Minibinder variants against a Tubby C-terminal domain-containing protein from Oceanobacillus

Target sequence: MTVYQYDRYINKRKKTEIYIENNKQGEVTGKYRNIWKMLQDIILKSVSSITYELTDSNQNLVAVTDDVTSLFSKKKIQVHYYDQSEWNTILVEETTFIDLGDVVTFTYENESYVIKKKPFKPAILHTNNLPIDEWKINFKNREVVFDLNTTYLDKEFLFLGILHAYYYDKN

Starting binder sequence: SIKALARRVFRRFGERRGNQRLLDMLDNASLEDVILYAFATFTPDAQADYYAIFYEVDPEMEEEDQAERLF

Here is the predicted structure of the unmutated complex.
Amino acid sequence: MTVYQYDRYINKRKKTEIYIENNKQGEVTGKYRNIWKMLQDIILKSVSSITYELTDSNQNLVAVTDDVTSLFSKKKIQVHYYDQSEWNTILVEETTFIDLGDVVTFTYENESYVIKKKPFKPAILHTNNLPIDEWKINFKNREVVFDLNTTYLDKEFLFLGILHAYYYDKN
Amino acid sequence: SIKALARRVFRRFGERRGNQRLLDMLDNASLEDVILYAFATFTPDAQADYYAIFYEVDPEMEEEDQAERLF
Repeated sequence: MTVYQYDRYINKRKKTEIYIENNKQGEVTGKYRNIWKMLQDIILKSVSSITYELTDSNQNLVAVTDDVTSLFSKKKIQVHYYDQSEWNTILVEETTFIDLGDVVTFTYENESYVIKKKPFKPAILHTNNLPIDEWKINFKNREVVFDLNTTYLDKEFLFLGILHAYYYDKN
Repeated sequence: SIKALARRVFRRFGERRGNQRLLDMLDNASLEDVILYAFATFTPDAQADYYAIFYEVDPEMEEEDQAERLF
């Protein structure tokens, strides 16, 4: 398991550095890229329309998460992820299981992923029914802890981008 | 604040387009009512003008254009 840490700022657009211990691994930044959705967020008293951009330790843009939620639907994001010298587009969707809470799903490279999250509990990413990743907020320290199975390090910014986009503003 | 920014942009937009009703609403109604009015009444040309003015008032939003070329 590899443990990443970064600050949870009140300003969700603030550039935030991501660390393994004391070693900077990358950055995440939030921007409003859709002004009309930003105005909608003001009405809904949310920040869900923020686009997040993730850069690696070499300052290369590696992931972008755009909110594509339609009116009256569950949260949906489109992720643009740089991998194998090309940009890949992943659609991430929320499915409702009333008894289990919200479940977020996506598929990448023919592998299906499921995120299970209950309020004030860690978000847990699964593949093949096995937990591979945990994302949580330490509210006393205002810190995010992202714990990833070392086998999946090559997808660190894909998983972090998705978990960040869904949960950084919430709980 | 993002609300204060949005109000400044709406006021400058209203001044440039001579939209007296919008300017009156900015003084006498909530920002949420102004936004709903914009959603209901702005043509595509008006929306484009609003975007351009937003980028004049808050240059941080202009950085998005370079990132968008990647998609």

The site centres on a largely hydrophobic helical stretch of the target: Ile35, Trp36, Met38, Leu39, Gln40, Ile42 and Ile43. Neighbouring target loops carry Arg13, Tyr32, Arg33 and Asn34. All structures and outcomes here are a model's predictions, plausible but untested by experiment. Each variant is made from, and compared with, the current lead, initially the starting binder.

1. Q: What do F42Y, E60R and L70M do? In the binder's loops, Phe42 touches target Trp36, Glu60 forms a salt bridge with target Arg13, and Leu70 has no regular partner.
A: The predicted effect is strongly negative, and the binder cannot be placed reliably. Repulsion between the new arginine and target Arg13 may contribute.

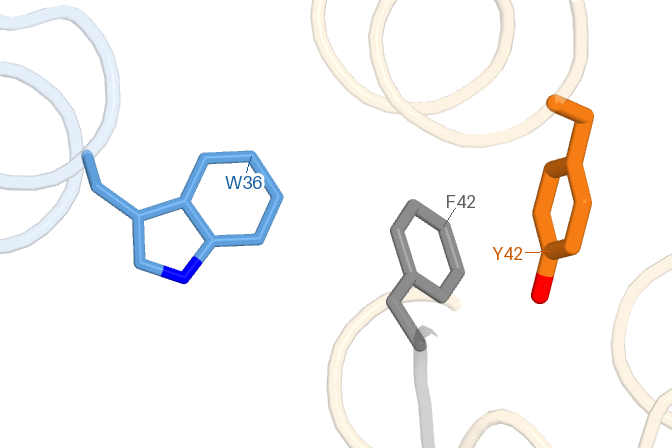
F42Y is laid onto the earlier pose beside target Trp36, with the old side chain gray, the new one orange and the target blue. Dashes in these pictures mark polar contacts in a single prediction; the text follows the consensus of the predictions, so the two can differ.

2. Q: What follows from Y51N and Q66E? Binder Tyr51, in helix 4, rests against target Ile35 and Trp36, while binder Gln66 makes no lasting contact.
A: The predicted effect is positive, and this becomes the current lead. The pose shifts, and binder Asn51 hydrogen-bonds to target Trp36 and the backbone of target Ile35. A small amide may suit the start of this target helix, where backbone groups often lack partners.

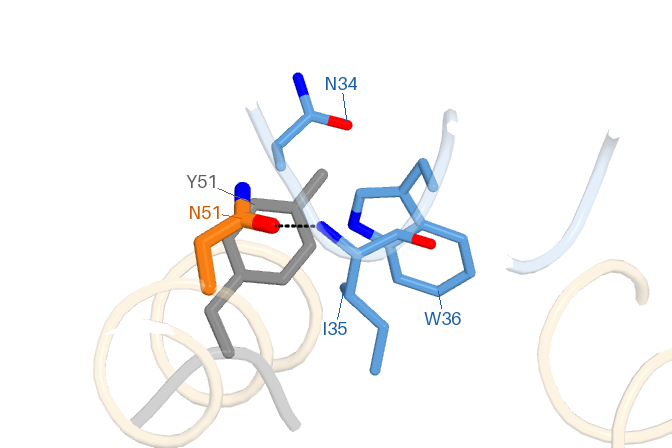
Y51N is shown with target Asn34, Ile35 and Trp36.

3. Q: How do I35M, Q47F and F54M fare? Binder Ile35, in helix 3, meets target Leu39, Ile42 and Ile43. In binder helix 4, Gln47 touches target Trp36, and Phe54 spans target Tyr32, Asn34, Ile35 and Met38.
A: Their predicted effect is strongly negative. In a shifted pose, binder Met35 keeps the same partners and Phe47 adds target Ile35, but binder Met54 has no stable contact. Losing that ring may outweigh the gain.

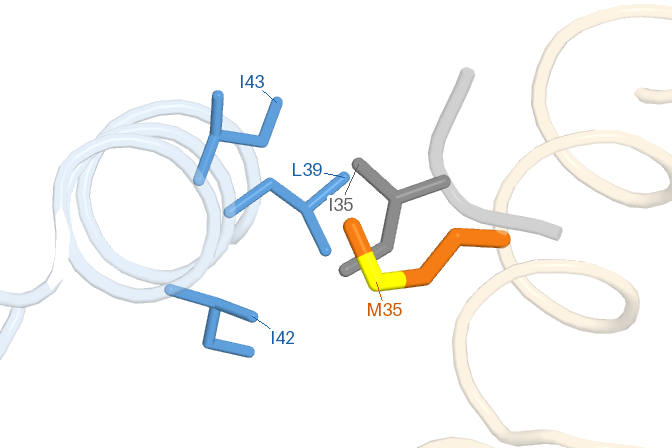
I35M appears beside target Leu39, Ile42 and Ile43.

4. Q: What about I35L and F39I, both in helix 3? Binder Ile35 contacts target Leu39, Ile42 and Ile43, and binder Phe39 lies against target Trp36 and Leu39.
A: The pair has a strongly negative predicted effect, with no dependable pose. Both replacements are hydrophobic, which suggests that shape also matters at one or both positions.

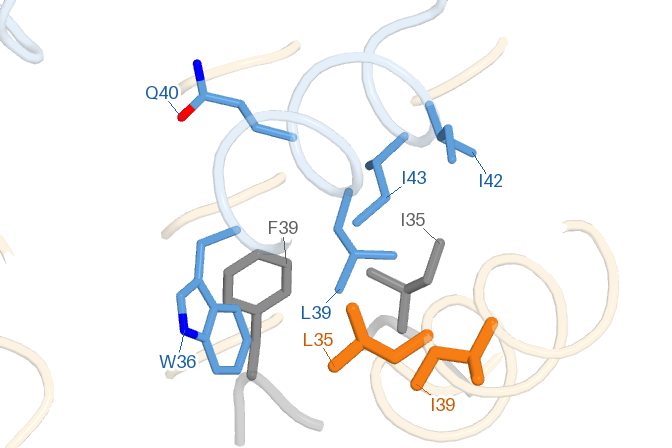
I35L and F39I are shown with target Trp36, Leu39, Gln40, Ile42 and Ile43.

5. Q: What happens with Y50A, Y55F and F71Y? In binder helix 4, Tyr50 touches target Ile35 and Trp36, and Tyr55 hydrogen-bonds to the backbone of target Arg33. The binder's terminal Phe71 grazes target Arg142.
A: The predicted effect is positive, so all three join the current lead. Binder Ala50 and Phe55 only brush the target and Tyr71 has no regular partner, while binder Asn51 now also rests on target Ile35. Less bulk may let helix 4 settle, but the contacts do not clearly explain the gain.

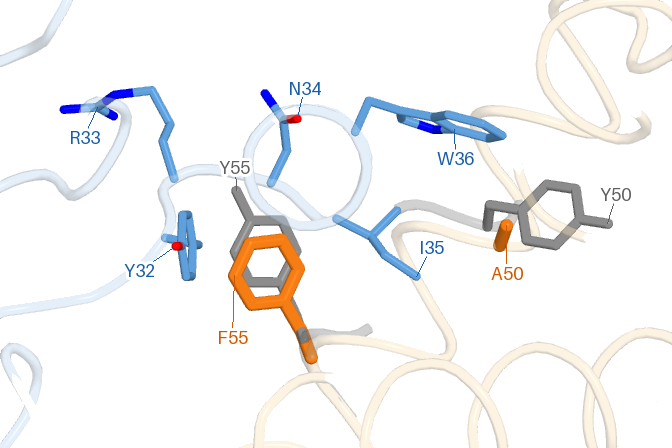
Y55F and Y50A appear with target residues Tyr32 through Trp36.

6. Q: What do E32K, I35S and F42Y bring? Binder Glu32, in helix 3, touches target Ile43; binder Ile35 meets target Leu39, Ile42 and Ile43; and binder Phe42 touches target Trp36.
A: Here the predicted effect is strongly negative. Binder Lys32 and Tyr42 keep their partners, but Ser35 loses target Ile42. A small polar serine probably covers this hydrophobic patch poorly, though its share is not isolated.

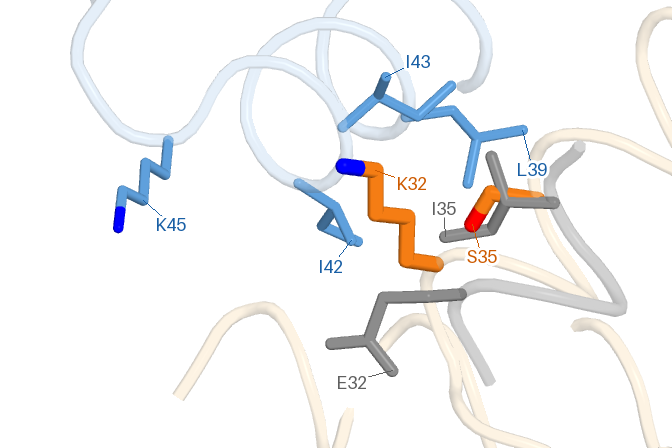
I35S and E32K are drawn with target Leu39, Ile42, Ile43 and Lys45.

7. Q: How does the binder respond to I2V and F54V? Its Ile2, in helix 1, touches target Met38 and Ile42, and its Phe54 spans target Tyr32, Asn34, Ile35 and Met38.
A: The predicted effect is strongly negative. Binder Val2 adds target Tyr32, whereas binder Val54 loses target Asn34 and Met38. Valine may be too short to replace the ring.

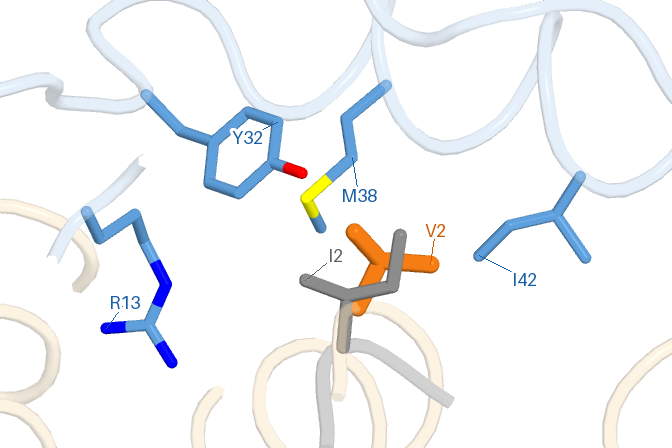
I2V is shown with target Arg13, Tyr32, Met38 and Ile42.

8. Q: What if I2V comes with K3A and F42L? Binder Ile2 and Lys3 both touch target Ile42, the former also reaching target Met38, and binder Phe42 meets target Trp36.
A: The combination has a negative predicted effect. Binder Val2 and Leu42 retain their partners, but Ala3 scarcely reaches target Ile42. Three smaller side chains probably bury less surface.

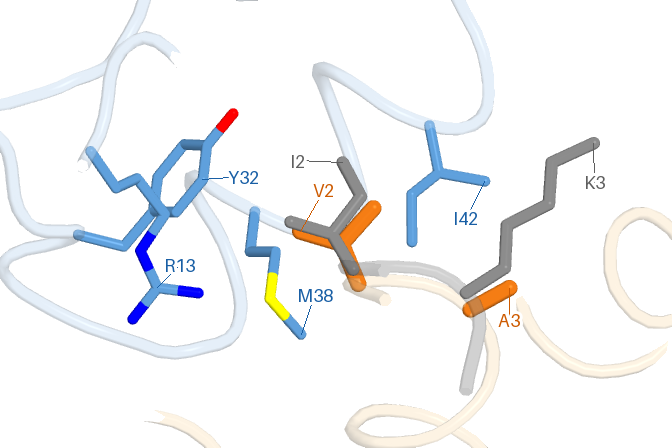
I2V and K3A appear beside target Arg13, Tyr32, Met38 and Ile42.

9. Q: What comes of F39M, F54M and E63A? Binder Phe39 contacts target Trp36, Leu39 and Gln40; binder Phe54 covers target Tyr32, Asn34, Ile35 and Met38; and Glu63, in the binder's tail, grazes target Asn11.
A: The predicted effect is negative. Binder Met39 keeps its partners and Ala63 has none, while Met54 trades target Tyr32 and Met38 for Arg33. Flexible methionines may fit less snugly than flat rings.

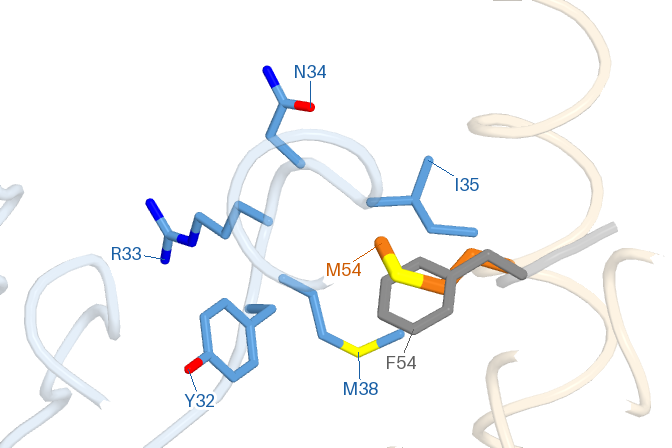
F54M is drawn with target Tyr32, Arg33, Asn34, Ile35 and Met38.

10. Q: How do L5E, F54Y and Y71D fare? Binder Leu5, in helix 1, touches target Met38; binder Phe54 covers target Tyr32, Asn34, Ile35 and Met38; and binder Tyr71 has no regular partner.
A: With a positive predicted effect, this becomes the current lead. Binder Glu5 keeps target Met38 and adds a salt bridge to target Arg13. Binder Tyr54 covers target Asn34, Ile35 and Met38, and binder Asp71 brushes target Arg142. Adding a charge pair while preserving the ring may explain the gain.

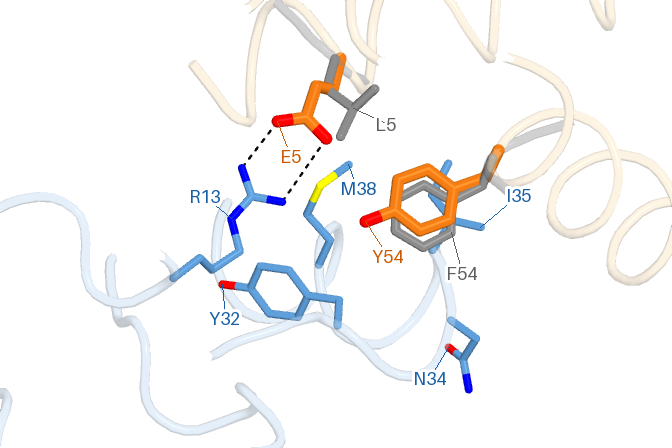
F54Y and L5E are shown with target Arg13, Tyr32, Asn34, Ile35 and Met38.

11. Q: What do N51Y, E63Q and R69F do? Binder Asn51 touches target Asn34 and Ile35, hydrogen-bonding to the latter's backbone. In the binder's tail, Glu63 grazes target Lys14, and Arg69 forms a salt bridge with target Asp7 and touches target Arg142.
A: Their predicted effect is negative. The pose shifts: binder Tyr51 bonds to the backbone of target Arg33, binder Gln63 makes a backbone hydrogen bond with target Lys14, and binder Phe69 moves to target Lys45, Ser46 and Val47. These contacts may not repay the lost polar pairings.

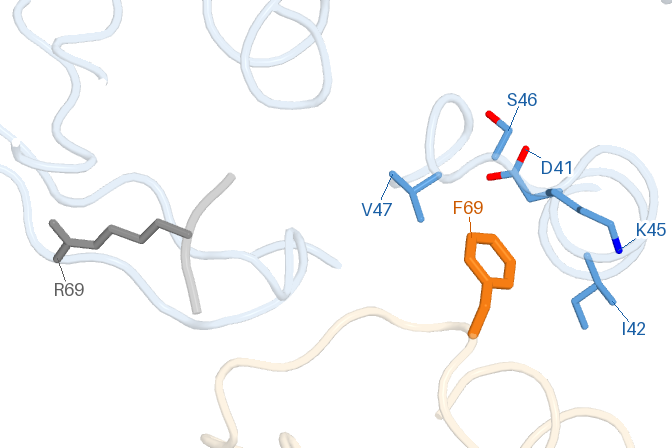
R69F appears with target Lys45, Ser46 and Val47, the old binder laid onto the new pose.

12. Q: What follows from V9L, F39I and F55L? Binder Val9, in helix 1, touches target Ile35; binder Phe39 meets target Trp36, Leu39 and Gln40; and binder Phe55 rests on target Asn34.
A: The predicted effect is strongly negative. Binder Leu9 keeps its partner, but Ile39 and Leu55 only skim target Trp36 and Arg33, respectively. Lost aromatic packing is a likely cause.

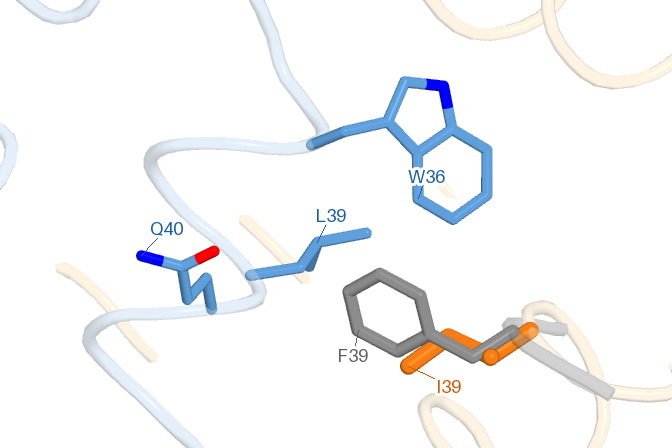
F39I is drawn beside target Trp36, Leu39 and Gln40.

13. Q: What about L36E, F39S and A50G? Binder Leu36, in helix 3, touches target Ile43; binder Phe39 meets target Trp36, Leu39 and Gln40; and binder Ala50 grazes target Ile35 and Trp36.
A: A strongly negative effect is predicted, and no reliable pose emerges. Polar groups probably disrupt the hydrophobic face, and glycine may loosen helix 4.

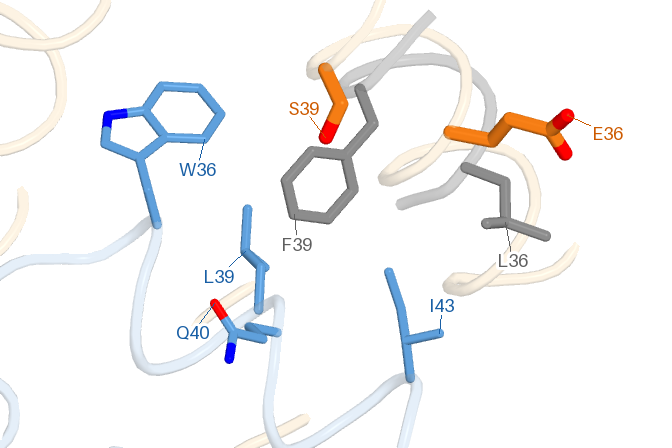
F39S and L36E are shown with target Trp36, Leu39, Gln40 and Ile43.

14. Q: What happens with K3Y, F10R and E68N? In binder helix 1, Lys3 touches target Ile42 and Phe10 touches target Leu39. Binder Glu68 skims target Tyr9, Ile10 and Arg142.
A: The predicted effect is strongly negative, and the binder's placement is uncertain. Putting a charge against target Leu39 is one possible cause.

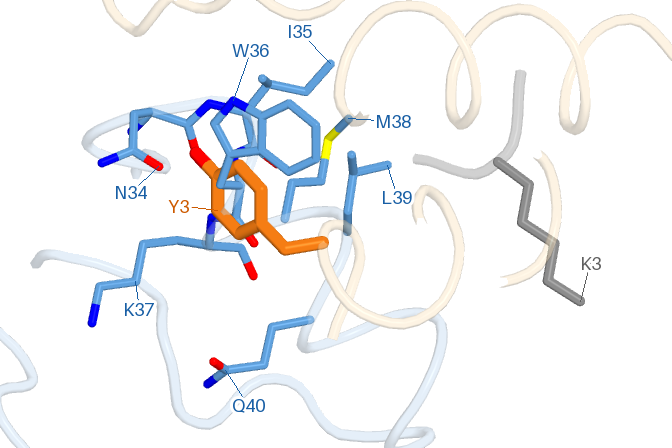
K3Y is laid onto the earlier pose, with target residues Asn34 through Gln40 drawn.

15. Q: What do F10V and E64Y bring? Binder Phe10 touches target Leu39, while Glu64, in the binder's tail, has no regular partner.
A: This pair's predicted effect is negative. Neither new residue keeps a target contact, and binder Asn51 and Phe55 lose packing. Valine is probably too short to reach target Leu39.

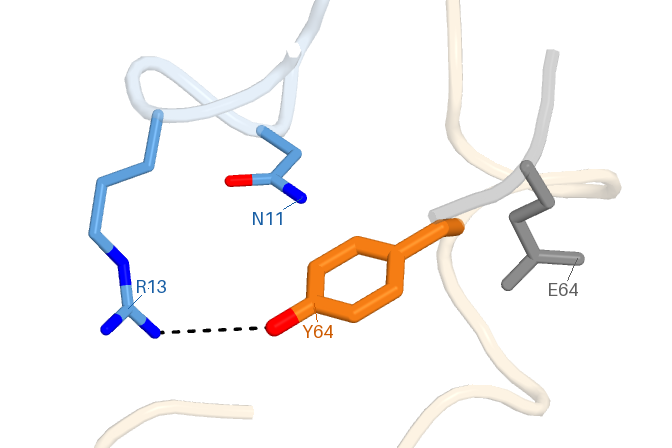
E64Y appears with target Asn11 and Arg13, the old binder laid onto the new pose.

Variant 10 is the best overall, predicted to be far better than the start. It carries L5E, Y50A, Y51N, F54Y, Y55F, Q66E and F71D.

Final sequence: SIKAEARRVFRRFGERRGNQRLLDMLDNASLEDVILYAFATFTPDAQADANAIYFEVDPEMEEEDEAERLD

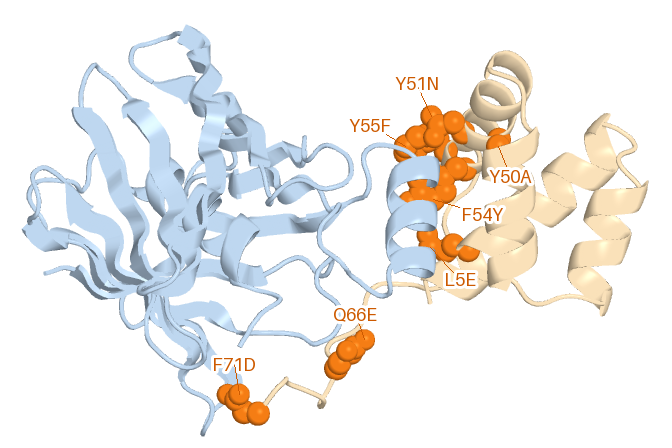
The final complex shows the target pale blue, the binder pale orange, and side chains that differ from the start as orange spheres.

Because mutations come in groups, each position's preference is an inference. The predictions favor a closely fitted hydrophobic face on the target helix: binder Ile35 against target Leu39, Ile42 and Ile43, binder Phe10 against target Leu39, and binder Phe39 and Phe42 against target Trp36. They also favor an aromatic ring at binder position 54, over target Ile35 and Met38, and keeping binder Ile2 and Lys3 beside target Ile42.

Around that face, the favored polar partners are binder Asn51 for the backbone of target Ile35, binder Glu5 for target Arg13, and binder Arg69 for target Asp7. A small alanine is tolerated at binder position 50. The predictions argue against putting polar side chains in the middle of the hydrophobic face, reshaping binder Ile35, or removing the rings at binder positions 10, 39 and 54, even for other hydrophobic residues.